# Shaping a minibinder against RecO

A proline in a helix of the target, the DNA repair protein RecO from Bacteroidales, sits among five nonpolar side chains of a 92-residue minibinder. All structures and binding effects here are computed predictions, not experimental measurements.

Target sequence: MIHRTQLIILNTTKVGERSLVLHTLSDEWGRRSFLTSVRAGSGMALFQPLSIVDAEVTENPRSDLWRVHALSACHPLMGIRTSPEKNAITLFMAEVLYRTVREGTNESDLFAWCERAILTLDALEGDFANYHLRFLLEFAAALGFSPSPEDLMPFAGDHLAQLRALLQADFGACMLVPLSGATRTEIARILLKYLGYHTETRIEVRSLRVLGELFR

Starting binder: DERELIEKMVFGLQYALWLYFFGLSGDDDDDDDDDKFIEVFIRLMKYAIRIVRVLRSDTADPEELEKLYKEFPKSFDMLFDFVEKKMRRDDE

The two are predicted to dock like this:
């Protein structure tokens, strides 16, 4: 049966010359990978991290790897696609999601939250240097690990006061918390350690260095 | 079309970063190359941000834009040299 659904692309793996495995957060099946064919010269923009695509799924009960085809973009994401800063943030978000949300995970509402996070970033104007910190806090909440200041205390080092400010702020106030690029990097590492503890993973996010250098 | 140019530039930057850190199976052992790659990548990002700002401005300075267009392709080529170097090591 052919069934259309929405997928958020987290990462891709090339298989042979003409196939990709799409590592996704799917609307209907949670964290799931799919196989697709790629033609020479086809638009690789659809497969960029955090693209939101509509696809036809061919379910195969005998396989864990289902095929998808007839992919198209659900959202133009022009704010992200024309902003080098937002694009770097989407790569960070994709790396975090890819490394923490295990294959087969099917948390209800995780797809809907992630879609809103992408669209929020796409629409932001101005002061968004702290956005990735807010993303990590919201992601922890979406996984069921919403931190209190007490939960973060073992990880916080010298940054507990700043973490408390970020936790207590609404979205707009969170964007305005005064932080340096170096401090944002340390806080992001603290939040990633917290996430890693609760997901039983060691989360090393290589793109974090880019954000630390980009936003001072 | 300036919008199309911006999209291609931003796509190229994301693709290079993705290939270097996530698309290649380099479990790597040479942090000095990573530091140099990030330095070049950040420089190129800053040029891209300035180009976007100038292209979206009604008061664009043609001299500033000419300088940025001269430097951007050079820095971009350096970025992909790092990606190619990492790909050869992964193949060996």
């Amino acid at each position: 049966m052919i069934h259309r659904t929405q997928l958020i692309i987290l990462n891709t793996t090339k298989v042979g010359e003409r196939s990709l495995v799409l590592h996704t957060l799917s609307d209907e099946w949670g964290r799931r990978s799919f196989l697709t064919s790629v033609r020479a010269g086809s638009g690789m923009a659809l497969f960029q991290p955090l693209s939101i695509v509509d696809a036809e799924v061919t379910e195969n009960p005998r396989s864990d790897l289902w095929r998808v085809h007839a992919l198209s973009a659900c959202h133009p994401l022009m704010g992200i696609r024309t902003s080098p800063e937002k694009n770097a943030i989407t790569l960070f978000m994709a790396e975090v999601l890819y490394r923490t949300v295990r294959e087969g995970t099917n948390e209800s509402d995780l797809f809907a939250w992630c879609e809103r996070a992408i669209l929020t970033l796409d629409a932001l104007e101005g002061d968004f240097a702290n956005y990735h910190l807010r993303f990590l806090l919201e992601f922890a909440a979406a996984l069921g690990f919403s931190p209190s200041p007490e939960d973060l205390m073992p990880f916080a080092g010298d940054h507990l006061a700043q973490l408390r400010a970020l936790l207590q702020a609404d979205f707009g106030a969170c964007m305005l918390v005064p932080l340096s690029g170096a401090t944002r990097t340390e806080i992001a590492r603290i939040l990633l350690k917290y996430l890693g503890y609760h997901t039983e993973t060691r989360i090393e996010v290589r793109s974090l260095r880019v954000l630390g250098e980009l936003f001072r | 079309d300036e919008r199309e140019l911006i999209e291609k530039m931003v796509f190229g930057l994301q693709y290079a970063l993705w290939l270097y850190f996530f698309g290649l199976s380099g479990d790597d052992d040479d942090d000095d190359d990573d530091d140099k790659f990030i330095e070049v990548f950040i420089r190129l990002m800053k040029y891209a941000i300035r180009i976007v700002r100038v292209l979206r401005s009604d008061t664009a300075d043609p001299e500033e834009l000419e300088k940025l267009y001269k430097e951007f392709p050079k820095s971009f080529d350096m970025l992909f040299d790092f990606v190619e170097k990492k790909m050869r090591r992964d193949d060996e």

That proline is target P84, and the binder's first two helices meet over it. Each variant is compared with the reference, the best design so far, and its swaps carry forward only if it becomes the new reference.

## 1. V10I + G26D

Is the effect of V10I + G26D on affinity positive, negative, or null?

Prediction: Essentially null. In helix 1, isoleucine keeps valine's contacts with target T82, S83, P84 and N87 but loses R81. Loop position 26, which only grazed target R206, has no steady partner as aspartate.

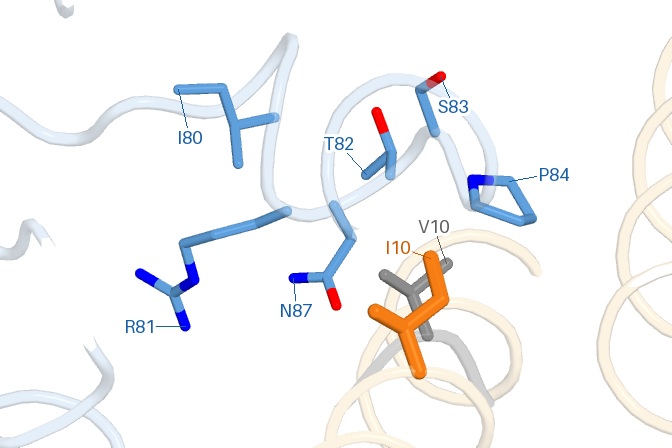
V10I, with the old side chain gray, the new one orange, and target residues including T82, P84 and N87 blue. In every panel, a dashed line is a polar contact in that particular model; the description keeps to bonds found in a majority of the models.

## 2. E7M + Q14E + D34A

What is the net effect on binding of E7M + Q14E + D34A?

Prediction: No appreciable net effect. Methionine trades a salt bridge with target R81 for packing. Glutamate keeps glutamine's hydrogen bonds to target Q48 and N87, though not T90. Position 34 loses a marginal contact with target R209, which gains a possibly compensating salt bridge from binder E39.

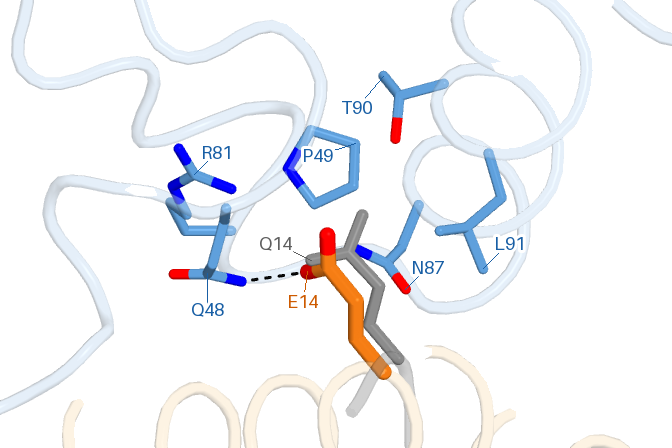
Q14E near target Q48, N87 and T90.

## 3. Q14T + V52T

What happens to affinity when Q14T + V52T is introduced?

Prediction: Affinity holds steady. Of glutamine's three hydrogen bonds, the shorter T14 keeps only that to target N87, while adding packing against target L91. In helix 2, T52 merely brushes target P84, where valine rested.

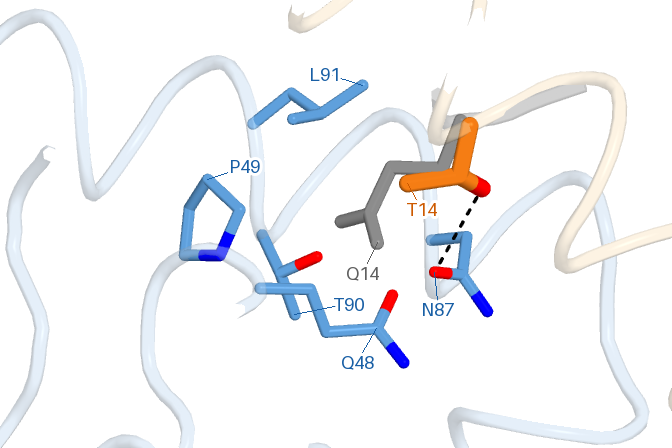
Q14T beside target Q48, N87 and L91.

## 4. F22I + M45R

Any binding penalty from F22I + M45R?

Prediction: Yes, a large one. In the reference, F22 lies against target L91 and E95, and M45 against target P84 and L214. The variant cannot be placed reliably, so its contacts are unknown. A charge between proline and leucine is a plausible cause, but losing the aromatic ring may also matter.

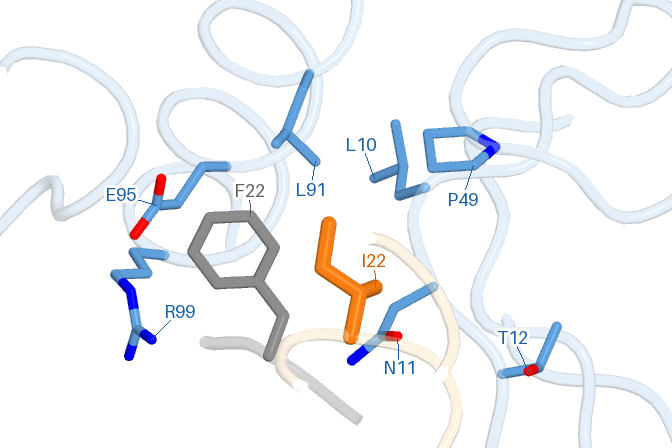
F22I with target L91, E95 and R99.

## 5. I6R + I42N + R56Q

Is the effect of I6R + I42N + R56Q positive, negative, or null?

Prediction: Negative. Binder I6 and R56 hold target T82, by packing and hydrogen bonds respectively, while I42 covers target V210 and E213. No dependable binding geometry emerges after the swaps, perhaps because polar groups replace two nonpolar contacts.

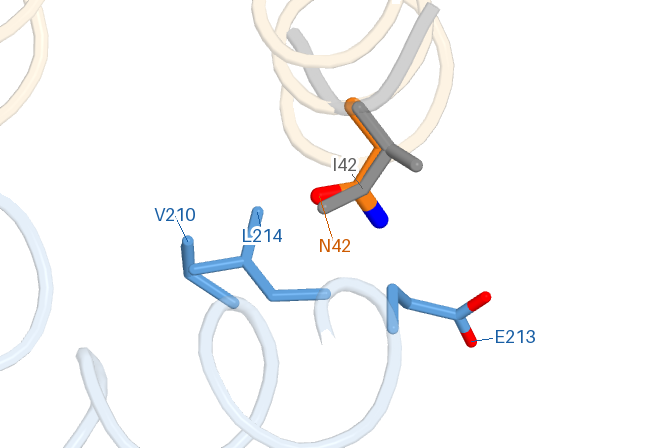
I42N with target V210, E213 and L214.

## 6. R3I + I49Q

What is the net effect of altering the reference with R3I + I49Q?

Prediction: Binding is about the same. Position 3 loosens its contact with target M78. Glutamine at 49 gives up target P84 but forms a hydrogen bond with neighbouring E85, possibly an even trade.

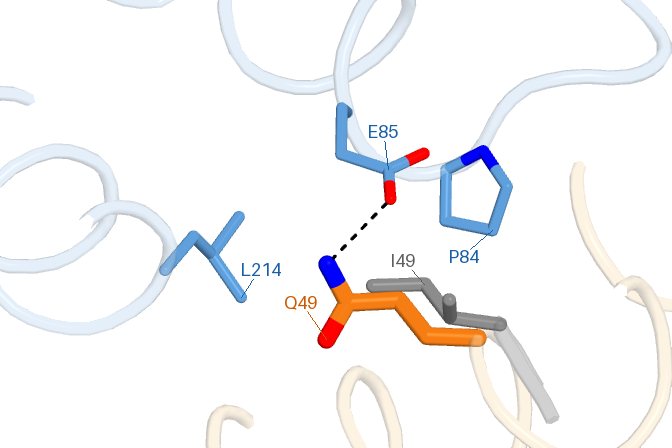
I49Q beside target P84, E85 and L214.

## 7. E7Y + F11I

What happens to affinity with E7Y + F11I?

Prediction: It hardly moves. Tyrosine leans on target R81 in place of the salt bridge. Isoleucine loses phenylalanine's contact with target M44, but keeps A45 and Q48 and adds R81. Packing appears to be an acceptable way to meet this arginine.

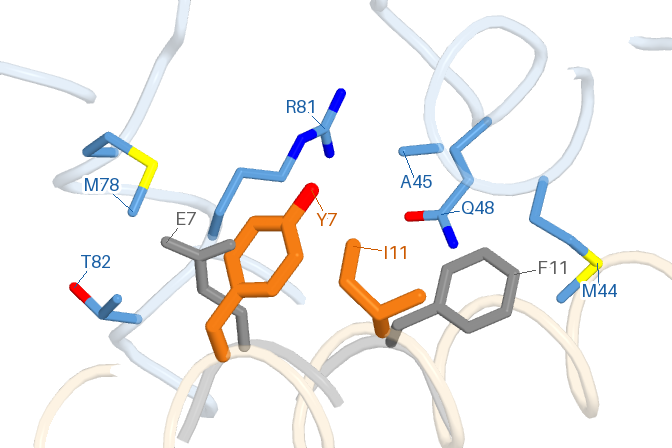
E7Y + F11I near target M44, Q48 and R81.

## 8. Y15Q + F21M

Any binding penalty from Y15Q + F21M?

Prediction: None; it's a large bonus, and this variant becomes the reference. F21 rested on target R206, whereas M21 settles against target L91, E95 and S207, with a backbone hydrogen bond to R99. Binder Y20 gains a backbone hydrogen bond to target R206. Flexible methionine may fit where a rigid ring cannot. Position 15 has no steady contact before or after, but the swaps arrive together, so neither earns sole credit.

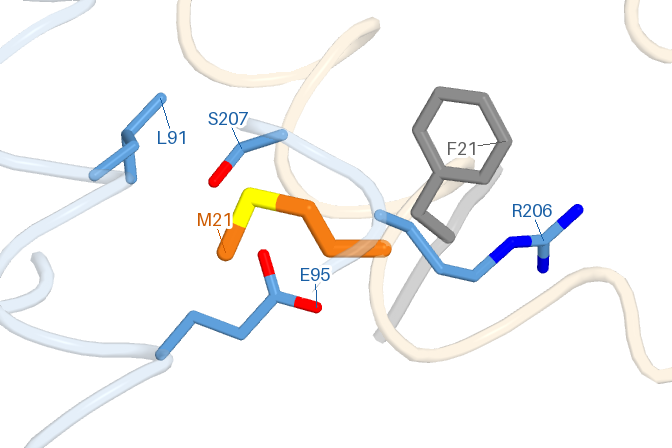
F21M among target L91, E95, R206 and S207.

## 9. Q14E + L17Q + I49V

Is Q14E + L17Q + I49V positive, negative, or null for affinity?

Prediction: Roughly null. The binder shifts, and E14 takes over the salt bridge to target R81 from binder E7. Glutamine at 17 loses leucine's contact with target A88, keeps L91 and hydrogen-bonds to N87. Valine preserves the packing at 49.

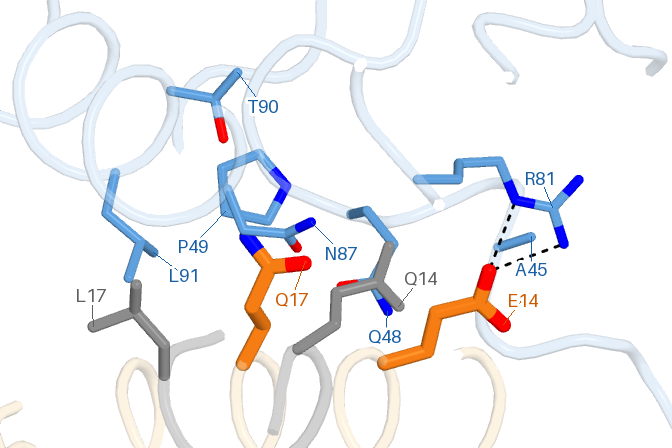
Q14E + L17Q near target R81, N87 and L91, with the old binder laid onto the new pose.

## 10. I49V + K67E

What is the net effect on binding of I49V + K67E?

Prediction: None to speak of. Valine reaches target P84 and E85 as isoleucine does, so the extra carbon seems dispensable. The charge reversal at 67, in helix 3, involves no steady target contact.

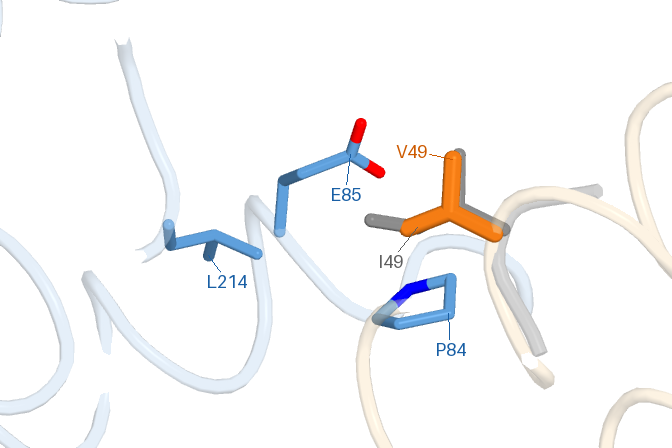
I49V beside target P84 and E85.

## 11. V10Q + A48I + R56T

What happens to affinity when V10Q + A48I + R56T is introduced?

Prediction: Affinity falls sharply. The small V10 and A48 both touch target P84 in the reference, and R56 hydrogen-bonds to target T82. The variant has no trustworthy bound arrangement, so crowding around the proline and lost hydrogen bonds are only candidate explanations.

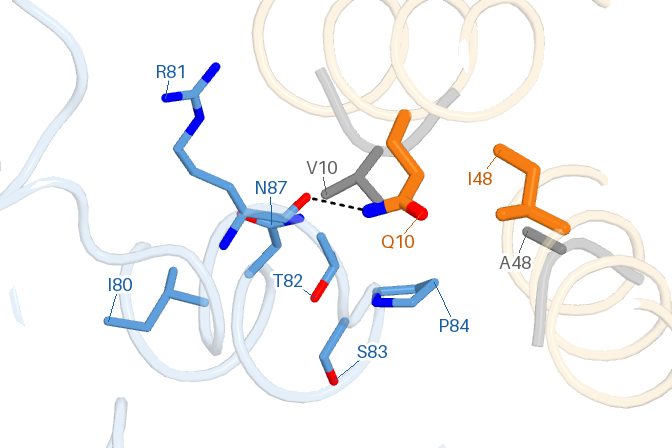
V10Q + A48I with target T82, P84 and N87.

## 12. L17T + F41I + V52T

Any binding penalty from L17T + F41I + V52T?

Prediction: None, and no bonus either. T17 keeps target L91 but loses A88, I41 no longer reaches target V210, and T52 stays on target P84. Binder I38 picks up V210, which may cover for the missing ring.

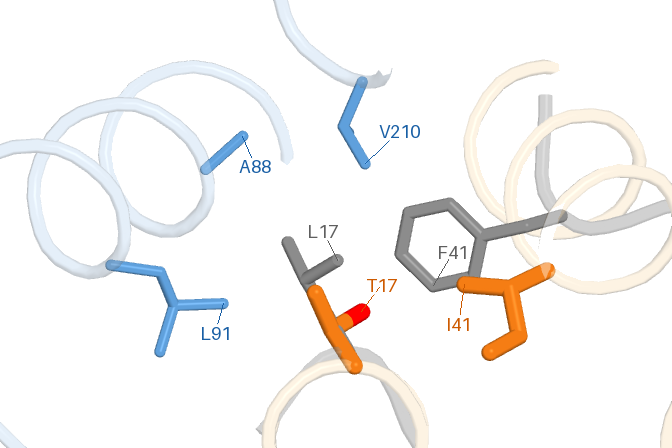
L17T + F41I near target A88, L91 and V210.

## 13. I6H + V10E + A48L

Is the effect of I6H + V10E + A48L on affinity positive, negative, or null?

Prediction: Negative. The binder moves, and position 6 lets go of target T82. Glutamate only skims that threonine, where valine nestled against target R81 through P84 and N87. L48 still meets target P84. A charge may suit valine's snug site poorly, though the other swaps could contribute.

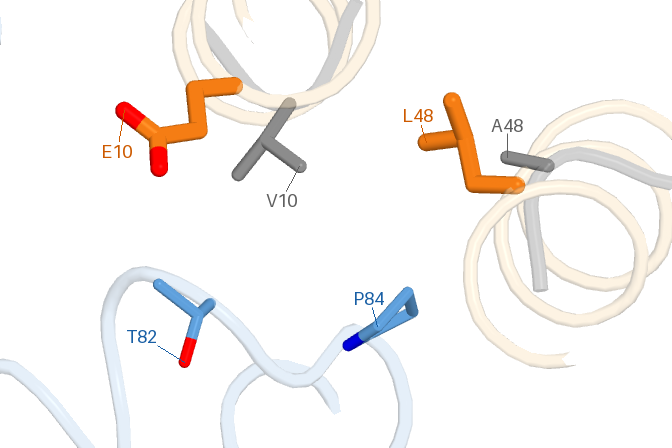
V10E + A48L near target T82 and P84, with the old binder laid onto the new pose.

## 14. Q14E + W18F + F22L

What is the net effect of altering the reference with Q14E + W18F + F22L?

Prediction: A net gain in binding, making this the reference. The binder repositions, and position 14 leaves target N87 and L91 for A45 and a salt bridge with R81. F18 exchanges tryptophan's target partners, N11, Q48 and P49, for the nonpolar L20, M44 and F47. L22 gives up packing on target N11, E95, Y98 and R99, while binder L13 gains target P84 and N87. The same salt bridge brings no net gain in variant 9, so the combination may be what counts.

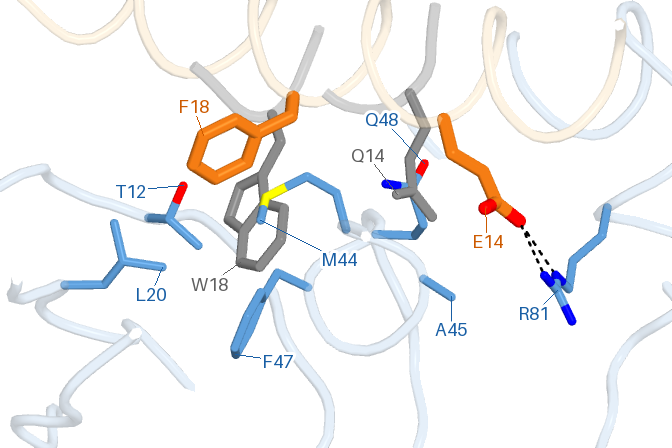
W18F + Q14E near target L20, M44, F47 and R81, with the old binder laid onto the new pose.

## 15. L17G + I42V

What happens to affinity with L17G + I42V?

Prediction: It drops steeply. L17 lies against target Q48, N87 and L91, but glycine scarcely reaches L91, and the binder shifts. V42 retains target V210 and E213. That points toward glycine, which removes packing and tends to destabilize helices, although it is not tested alone.

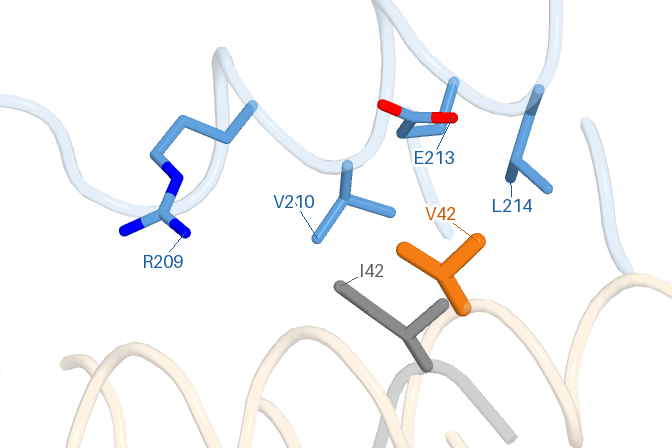
I42V beside target V210 and E213.

## 16. E14A + L22Q + D35A

Any binding penalty from E14A + L22Q + D35A?

Prediction: Yes, a heavy one. The alanines remove the salt bridges from E14 to target R81 and from D35 to target R209. As the binder shifts, its E7 regains R81, and Q22 hydrogen-bonds to target N11 and the T12 backbone, where leucine made little contact. These additions apparently cannot cover the losses.

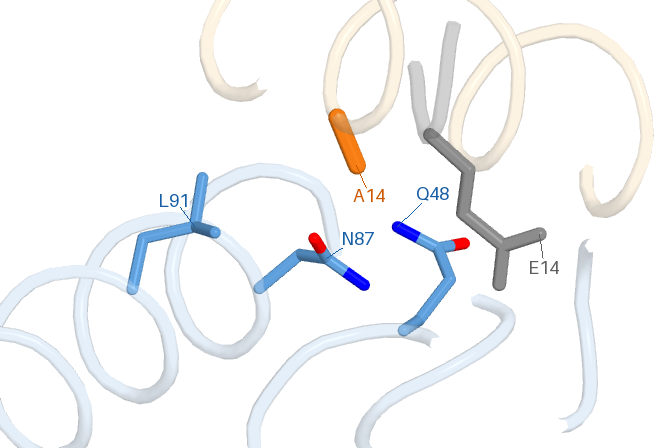
E14A near target Q48, N87 and L91, with the old binder laid onto the new pose.

## 17. L13E + D35S + I49W

Is L13E + D35S + I49W positive, negative, or null for affinity?

Prediction: Strongly negative. No reliable complex emerges, and each swap is suspect. Glutamate puts a charge where L13 meets target P84 and N87, serine cannot form D35's salt bridge to target R209, and tryptophan may overfill I49's place against target P84, E85 and L214.

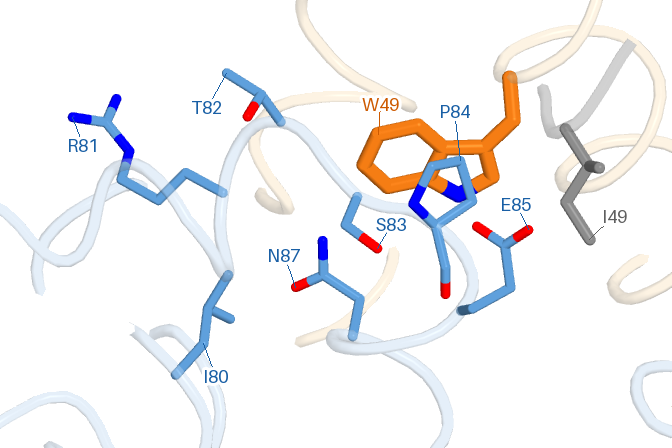
I49W near target P84 and E85, with the variant laid onto the earlier design's pose.

## What does this target want from a binder?

The best design is variant 14, carrying Q14E + Y15Q + W18F + F21M + F22L. It is predicted to bind far better than the starting binder, with a confidently modelled interface.

Final binder: DERELIEKMVFGLEQALFLYMLGLSGDDDDDDDDDKFIEVFIRLMKYAIRIVRVLRSDTADPEELEKLYKEFPKSFDMLFDFVEKKMRRDDE

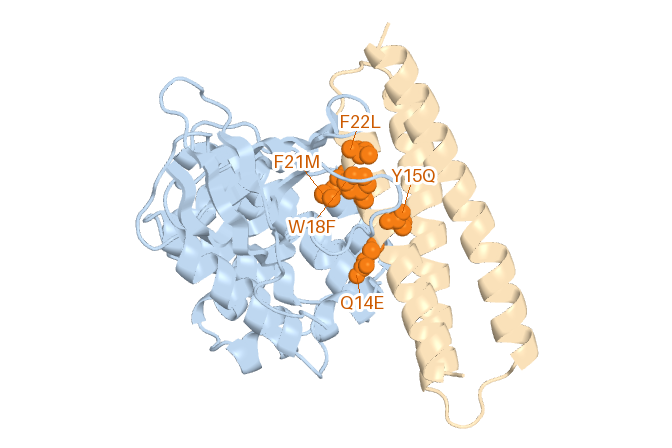
The final complex, with the target pale blue, the binder pale orange, and side chains that differ from the start as orange spheres.

The predictions favor a nonpolar collar around target P84, supplied by binder L13, M45, A48, I49 and V52, with V10 nearby on target R81 and T82. Along helix 1, they favor leucine at 17 against target L91, phenylalanine at 18 against target L20, M44 and F47, and methionine at 21, which ends up on target P49. Binder F41 and I42 cover target V210. Acidic side chains complement the target's arginines: binder E14 pairs with R81, D34 with R206, and D35 and E39 with R209.

Modest changes, such as valine or glutamine at 49 and threonine at 17 or 52, appear tolerated in earlier references. The predictions disfavor variants that put charge or much more bulk around the proline, strip position 17 to glycine, or remove the acids at 14 and 35. Because every variant combines swaps, these lessons are firmer for the combinations than for any single position.